The starting design was an antibody Fv that sat across a helix and neighbouring loops of a putative pterin-4-alpha-carbinolamine dehydratase. All structures and binding effects described here came from computation, not measurement.

Target: MTAQSQQKLSERKCAACSGQVEKLTAGEQLHLLDQLSEWSIENSHHLEKDYKFKNFKDALDWLNKIAEISEEENHHPDLYVGWGKVGIKIWTHKVDGLTTNDFILAAKIDQAENNKQ

Starting design: VH: EVQLQESGPSLVKPSQTLSLTCSVTGDSQTNLVWSWIRKFPGNKLEYMGYILRKDKTGYHPSLKSRISITRDTSKNQYYLQLNSVTTEDTATYYCARIPVEYWGQGTSVTVSS VL: DIVLTQSPATLSVTPGDSVSLSCRASQSLSQSLHWYQQKSHESPRLLIKYIKYLISGIPSRFSGSGSGTDFTLSINSVETEDFGMYFCQQSDTEISTFGGGTKLEIK

Predicted structure:
Amino acid sequence: MTAQSQQKLSERKCAACSGQVEKLTAGEQLHLLDQLSEWSIENSHHLEKDYKFKNFKDALDWLNKIAEISEEENHHPDLYVGWGKVGIKIWTHKVDGLTTNDFILAAKIDQAENNKQ
Amino acid sequence: EVQLQESGPSLVKPSQTLSLTCSVTGDSQTNLVWSWIRKFPGNKLEYMGYILRKDKTGYHPSLKSRISITRDTSKNQYYLQLNSVTTEDTATYYCARIPVEYWGQGTSVTVSS
Amino acid sequence: DIVLTQSPATLSVTPGDSVSLSCRASQSLSQSLHWYQQKSHESPRLLIKYIKYLISGIPSRFSGSGSGTDFTLSINSVETEDFGMYFCQQSDTEISTFGGGTKLEIK
Repeated sequence: MTAQSQQKLSERKCAACSGQVEKLTAGEQLHLLDQLSEWSIENSHHLEKDYKFKNFKDALDWLNKIAEISEEENHHPDLYVGWGKVGIKIWTHKVDGLTTNDFILAAKIDQAENNKQ
Repeated sequence: EVQLQESGPSLVKPSQTLSLTCSVTGDSQTNLVWSWIRKFPGNKLEYMGYILRKDKTGYHPSLKSRISITRDTSKNQYYLQLNSVTTEDTATYYCARIPVEYWGQGTSVTVSS
Repeated sequence: DIVLTQSPATLSVTPGDSVSLSCRASQSLSQSLHWYQQKSHESPRLLIKYIKYLISGIPSRFSGSGSGTDFTLSINSVETEDFGMYFCQQSDTEISTFGGGTKLEIK
């Protein structure tokens, strides 16, 4: 944990993955999950969240918002879109699993979702 | 502000099932990780297990065969079920939020004939 | 399982003394080591999370330090309300574990 471990995830910045990114312990994943809204951890490997919308355009608009956040953080999820739905999977490929960056991105996506409402 | 309150029987006979309820106010339980912890006579604390989103659970290895943690999101309640209790299950039982910043008041349970 | 060994089991002191409570882990921990106080007939109260981060509302006479396997809770100038049980907890693993506790009592 860095000196920023007390800061809310949504207020943190993703760290560069250049060689100091460490895979989280199972307990650390559970602790960080507490700060997220409706995400699930799949096989201790990735974060997953699904969204539903009334039409394809609303889904595409949300997907584009996620893409903006992902570019700003320089951390990129797998995104899936269909009629009235968006799916997200987030993990750190370098460690083939979960790091704090994955949770930071998820928290910022949650914050953007709350600001829409 | 999160508030937790345990409830259930204070006396259970050996071989019976201990059932406890944790009632939560001031928070949504849909994305939260909730735990059951017990304190034995002699002040030893044991983390019994947790339940998280989509009802995924994790249990202490010594309890796996007889513990069940469940929830009812419509009632904002979490449940502990411990089967086949013995006098060694006599303890004060707490529900708590992970990371453990919030503890319930605790409920004392005696397992005795 | 990560075993946490707290020492001493009992520490008898006079108000005003400064003390250190030890927690030793059987394996190296990342940063998920926390300290609790429990007074008689009360629920545990979180004092310090992640080794050294003092919880809001906890007096500044409490501090935490350590790394790897060795961790310390320090109380500078013990006050009468500080007597009670102190527990360390690790949450690096899916199933957390607690130390056996240190009883801080009046001499």

Binder residues are marked HC (heavy chain) or LC (light chain), and unmarked residues belong to the target. Numbering is sequential along each chain.

Along the helix, HC Tyr50 and HC Leu52 rested against Leu30, HC Arg97 formed a salt bridge with Asp34, and LC Tyr50 hydrogen-bonded to His31. Beyond one end, HC Arg53 paired with Glu38. At the other, LC Ser30 hydrogen-bonded to Glu28, and the backbone of LC Asp92 to Thr25 and Gly27.

## Mutant 1

HC p.Leu32Met + LC p.Tyr53His amounted to a neutral change in predicted binding and was not kept. In CDR-H1, methionine only grazed Asp34, where leucine had packed. In CDR-L2, the smaller histidine lost tyrosine's contact with Gln6, suggesting that neither contact contributed much.

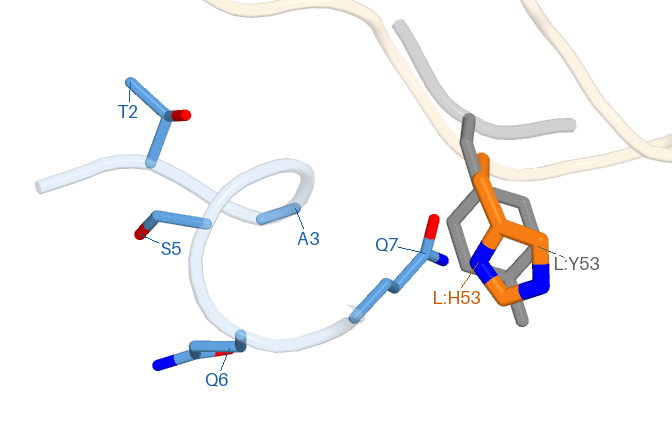
LC p.Tyr53His, with the old side chain gray, the new one orange, and target residues including Ser5, Gln6 and Gln7 blue. Dashes in these pictures mark polar contacts in a single prediction; only those that persist from model to model count as bonds in the text.

## Mutant 2

After LC p.Ser32Ala + LC p.Tyr53Arg, predicted affinity was far lower than for the starting design. The serine had lightly touched Glu28, and the tyrosine had rested on Gln6. The mutant could not be placed reliably, so contacts did not explain the loss.

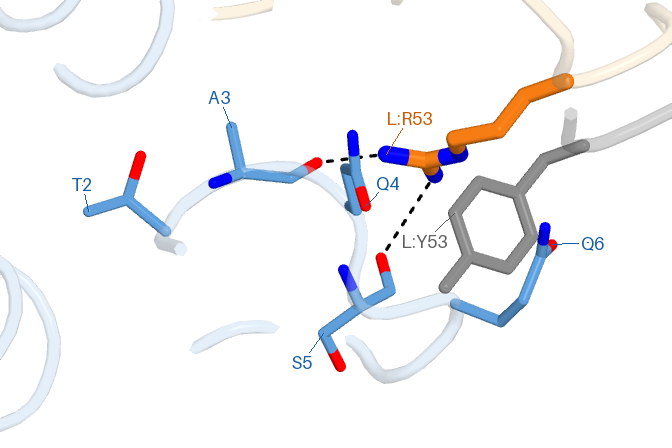
LC p.Tyr53Arg beside target residues Thr2 to Gln6.

## Mutant 3

HC p.Leu52Ile was evaluated, and computed affinity was maintained. The β-branched isoleucine in CDR-H2 met Leu30 and Leu33 more loosely than leucine had. A new backbone hydrogen bond from HC Val33 to Asp34 and a salt bridge from HC Lys56 to Glu42 may have compensated. The starting design was retained.

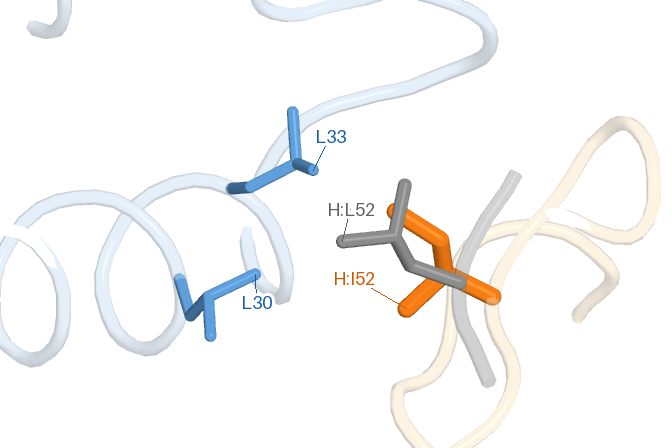
HC p.Leu52Ile with target Leu30 and Leu33.

## Mutant 4

Given HC p.Tyr50Ala + HC p.Arg53Phe, binding was expected to be greatly diminished. The replacements removed both the ring covering Leu30 and the charge paired with Glu38. No dependable bound structure emerged, and their effects could not be separated.

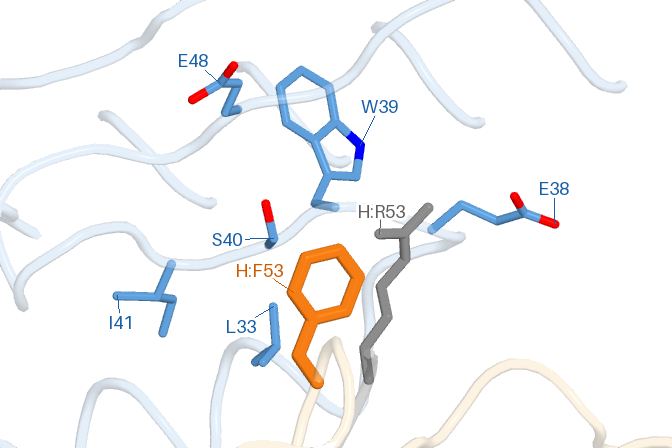
HC p.Arg53Phe, laid onto the earlier design's pose, near target Leu33, Glu38 and Trp39.

## Mutant 5

The HC p.Leu32Val + LC p.Ser30Tyr mutant was predicted to bind much more weakly than the best design so far, still the starting design. The leucine had packed against Asp34, and the serine had hydrogen-bonded to Glu28. The mutant's placement was too uncertain to reveal what happened at either site.

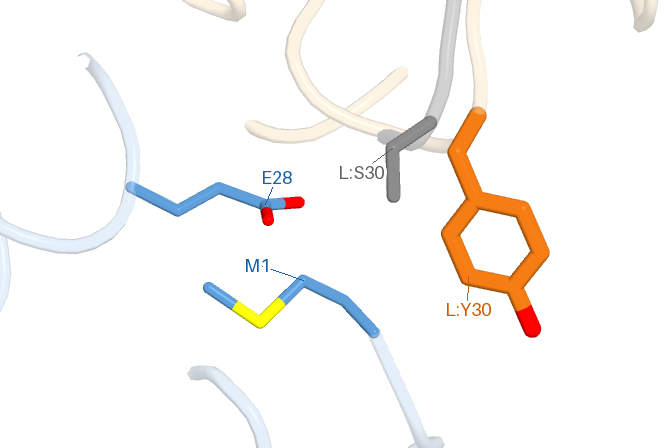
LC p.Ser30Tyr, superimposed on the earlier design's pose, with target Met1 and Glu28.

## Mutant 6

Modelled binding of HC p.Ile98Leu paralleled that of the starting design, which was retained. In CDR-H3, isoleucine had brushed His31 and Asp34, whereas leucine brushed only Asp34. Exchanging similar hydrophobic side chains at so light a contact apparently mattered little.

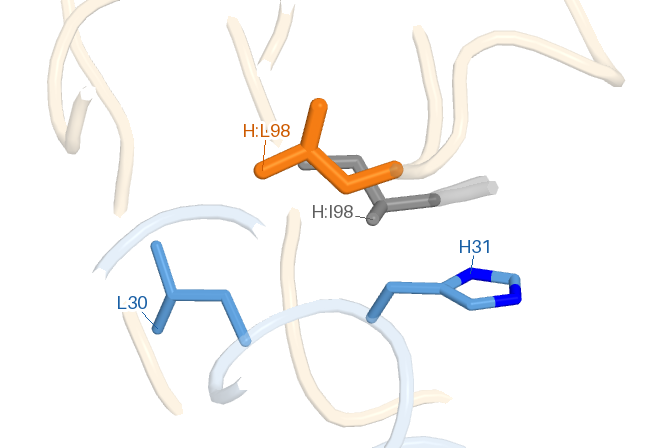
HC p.Ile98Leu near target Leu30 and His31.

## Mutant 7

HC p.Arg53Tyr + LC p.Glu94Ala represented an upgrade in predicted binding and became the best design so far. Tyrosine still lay against Glu38 but gave up arginine's salt bridge and hydrogen bond. In CDR-L3, alanine, like glutamate, only skimmed Ala26, Gly27 and Leu30. Elsewhere, HC Asn31 gained a hydrogen bond to the Trp39 backbone and HC Lys56 paired with Glu42, while LC Tyr53 left Gln6. The new contacts, or less negative charge facing an acidic surface, may have helped, but neither replacement was tested alone.

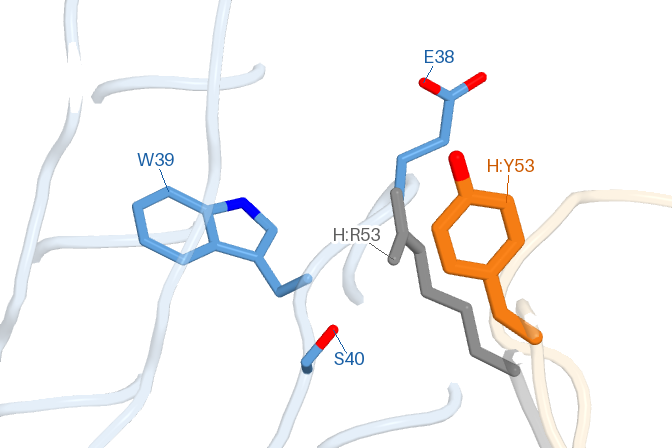
HC p.Arg53Tyr with target Glu38, Trp39 and Ser40.

## Mutant 8

After LC p.Ser30Arg, computed affinity was higher, and the replacement was carried forward. Where serine had hydrogen-bonded to Glu28, the CDR-L1 arginine packed against Glu22 and Glu28 and formed salt bridges with them. Its reach and positive charge probably suited this acidic patch, outweighing a lost contact between HC Pro99 and His31.

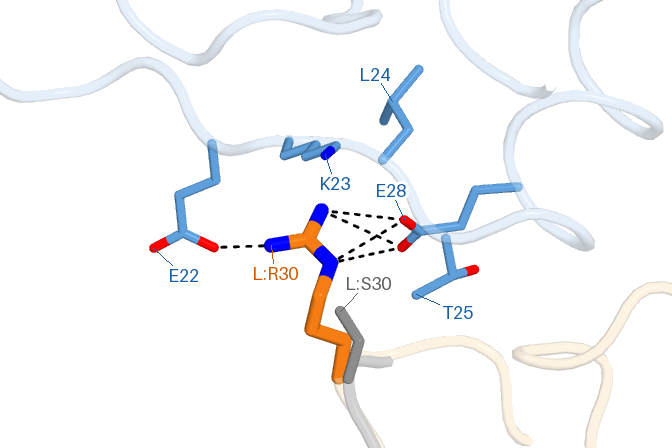
LC p.Ser30Arg with target Glu22, Thr25 and Glu28.

## Mutant 9

LC p.Ser91Val + LC p.Asp92Tyr was evaluated, and predicted affinity held level, so it was not kept. Valine traded serine's hydrogen bond to His31 for packing. Tyrosine removed a negative charge near Glu28 and preserved the backbone hydrogen bonds to Thr25 and Gly27. New contacts formed with Gln4, Gln6 and Lys23, but the HC Arg97 salt bridge and the hydrogen bonds from LC Gln31 and LC Tyr50 disappeared. Gains and losses plausibly cancelled.

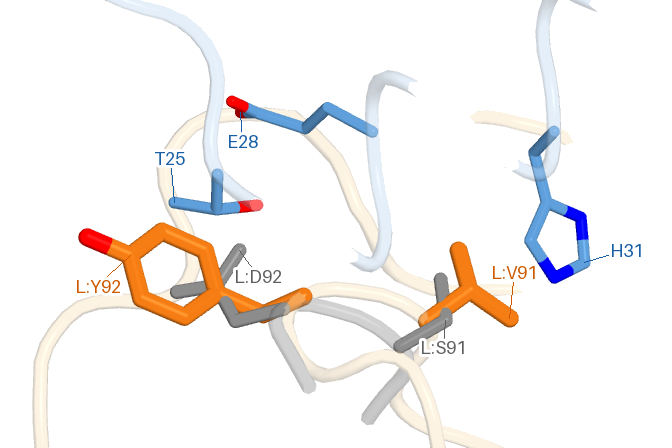
LC p.Ser91Val + LC p.Asp92Tyr with target Thr25, Glu28 and His31.

## Mutant 10

Given HC p.Tyr50Val + LC p.Gln31Tyr, expected binding was diminished relative to mutant 8. Valine lost the ring's contact with Leu30, although HC Leu52 now packed there. The new LC tyrosine exchanged glutamine's hydrogen bond to Glu28 for one to Glu22 and leaned on Met1. Together with mutant 4, this suggested that the HC Tyr50 ring mattered, though neither mutant isolated it.

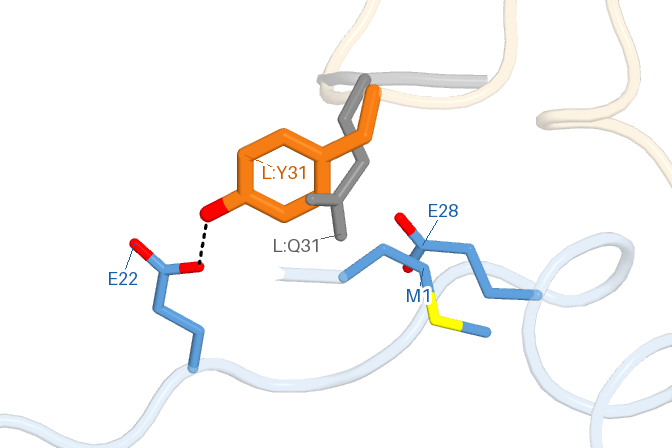
LC p.Gln31Tyr with target Met1, Glu22 and Glu28.

## Mutant 11

The LC p.Ser32Leu mutant was predicted to bind on par with the best design so far and was set aside. Leucine pressed against Glu28 and His31, whereas serine had scarcely reached Glu28. Lost hydrogen bonds from LC Gln31 and LC Tyr50 to those same residues may have offset the added packing.

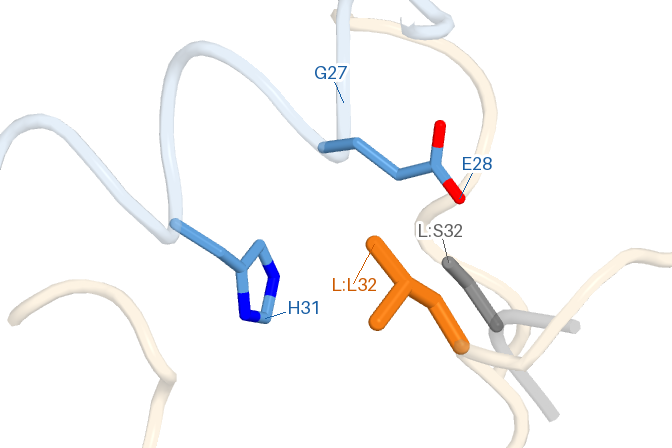
LC p.Ser32Leu with target Gly27, Glu28 and His31.

## Mutant 12

In modelled binding, HC p.Leu52Ile + LC p.Arg30Met underperformed the best design so far. Isoleucine sat more firmly on Leu33, but uncharged methionine lost the salt bridges to Glu22 and Glu28, and LC Gln31 lost its hydrogen bond. Because the HC replacement had been neutral in mutant 3, removing the arginine was the likelier cause.

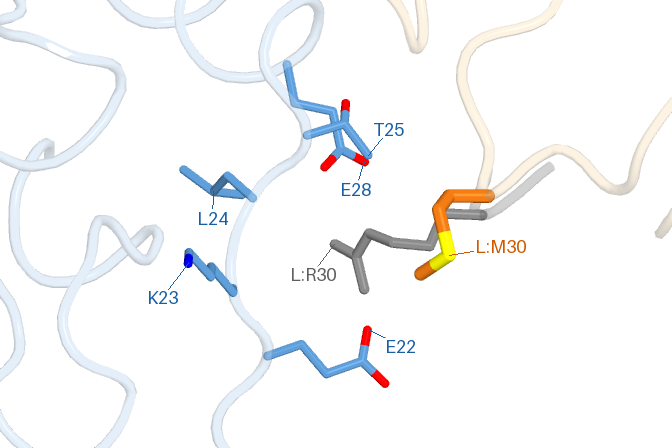
LC p.Arg30Met with target Glu22, Thr25 and Glu28.

## Mutant 13

HC p.Leu32Lys + HC p.Tyr53Lys was neutral for predicted binding, leaving mutant 8 in place. HC Lys32 turned a glancing contact with Asp34 into packing and a hydrogen bond to its backbone. HC Lys53 kept the contact with Glu38 and restored a salt bridge and hydrogen bond there, while LC Gln31 lost its bond to Glu28. The cost of desolvating and ordering flexible lysines may have absorbed any gain.

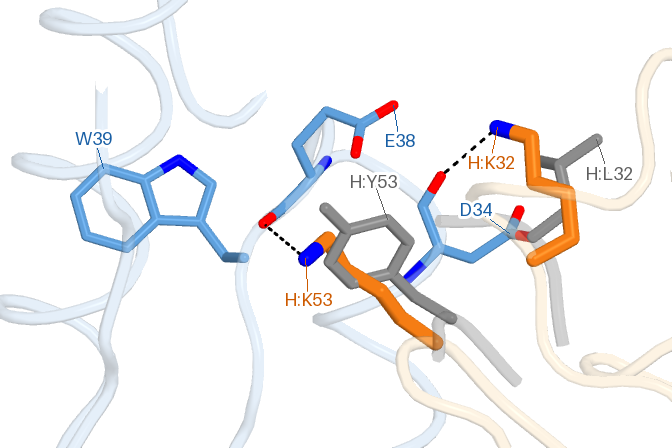
HC p.Leu32Lys + HC p.Tyr53Lys with target Asp34, Glu38 and Trp39.

## Mutant 14

After HC p.Thr30Arg + HC p.Leu32Gly, predicted affinity was higher, and both replacements were kept. Threonine had only grazed Ser37 and Glu38, whereas arginine lay against Glu38 and formed a salt bridge. Glycine, like leucine in mutant 8, hardly met Asp34, and LC Gln31 lost its bond to Glu28. The new charge pair was a plausible contributor, although glycine could also have let CDR-H1 adjust.

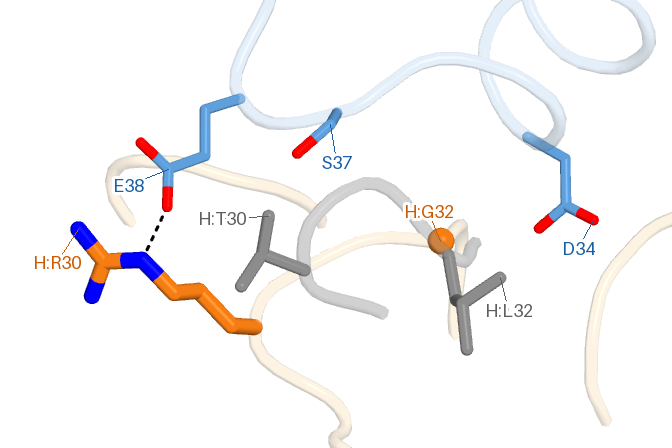
HC p.Thr30Arg + HC p.Leu32Gly with target Asp34, Ser37 and Glu38.

## Mutant 15

HC p.Leu52Ala + HC p.Pro99Ser was evaluated, and computed affinity improved over mutant 14, so both were kept. The replacements loosened their own contacts, with Leu33 and Asp34 respectively. However, HC Val33 now packed against Leu33, and HC Arg97 lay against Asp34 and hydrogen-bonded to its backbone. Hydrogen bonds from HC Lys56 to Ile41 and LC Tyr50 to His31 were lost. The smaller residues may together have let their neighbours settle against the helix.

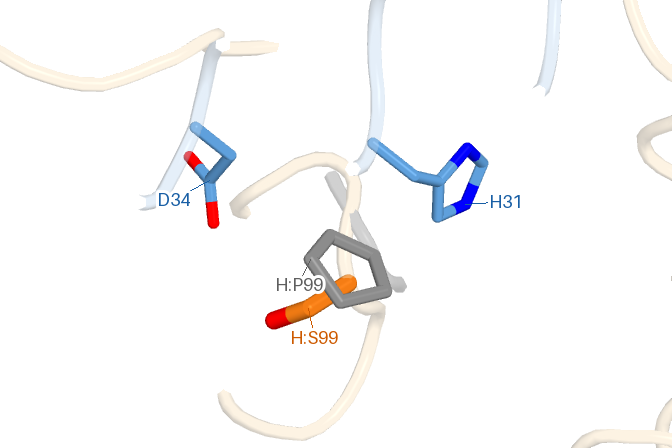
HC p.Pro99Ser with target His31 and Asp34.

## The final design

Mutant 15 was the best overall, with a confidently modelled interface and far better predicted binding than the start. It carried HC p.Thr30Arg + p.Leu32Gly + p.Leu52Ala + p.Arg53Tyr + p.Pro99Ser and LC p.Ser30Arg + p.Glu94Ala.

Final design: VH: EVQLQESGPSLVKPSQTLSLTCSVTGDSQRNGVWSWIRKFPGNKLEYMGYIAYKDKTGYHPSLKSRISITRDTSKNQYYLQLNSVTTEDTATYYCARISVEYWGQGTSVTVSS VL: DIVLTQSPATLSVTPGDSVSLSCRASQSLRQSLHWYQQKSHESPRLLIKYIKYLISGIPSRFSGSGSGTDFTLSINSVETEDFGMYFCQQSDTAISTFGGGTKLEIK

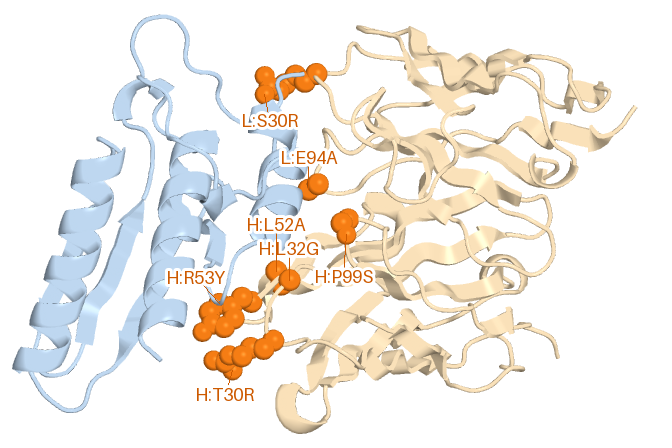
The final complex, with the target pale blue, the binder pale orange and side chains differing from the start as orange spheres.

## What the predictions favored

The predictions favored long, positive side chains facing the glutamates at either end of the helix. LC Arg30, paired with Glu22 and Glu28, had the clearest support, while HC Arg30, paired with Glu38, arrived alongside another replacement. HC Lys54 and HC Lys56 extended the pattern to Asp50 and Glu42. Positive charge did not help everywhere, since lysines at HC 32 and 53 together brought no gain.

Along the helix, the favored design kept aromatic HC Tyr50 on Leu30, hydrophobic HC Val33 and HC Ile98 against the helix face, and HC Arg97 on Asp34, with small residues at HC 32, 52 and 99. HC Asn31 and HC Tyr53 held the adjoining loop through hydrogen bonds and packing, respectively. LC 92 hydrogen-bonded to Thr25 and Gly27 through its backbone with either side chain tried.

The predictions argued against removing the charge of LC Arg30 and, less certainly, against shrinking HC Tyr50. They also strongly disfavored LC p.Ser32Ala + LC p.Tyr53Arg and HC p.Leu32Val + LC p.Ser30Tyr, for reasons that remained unresolved.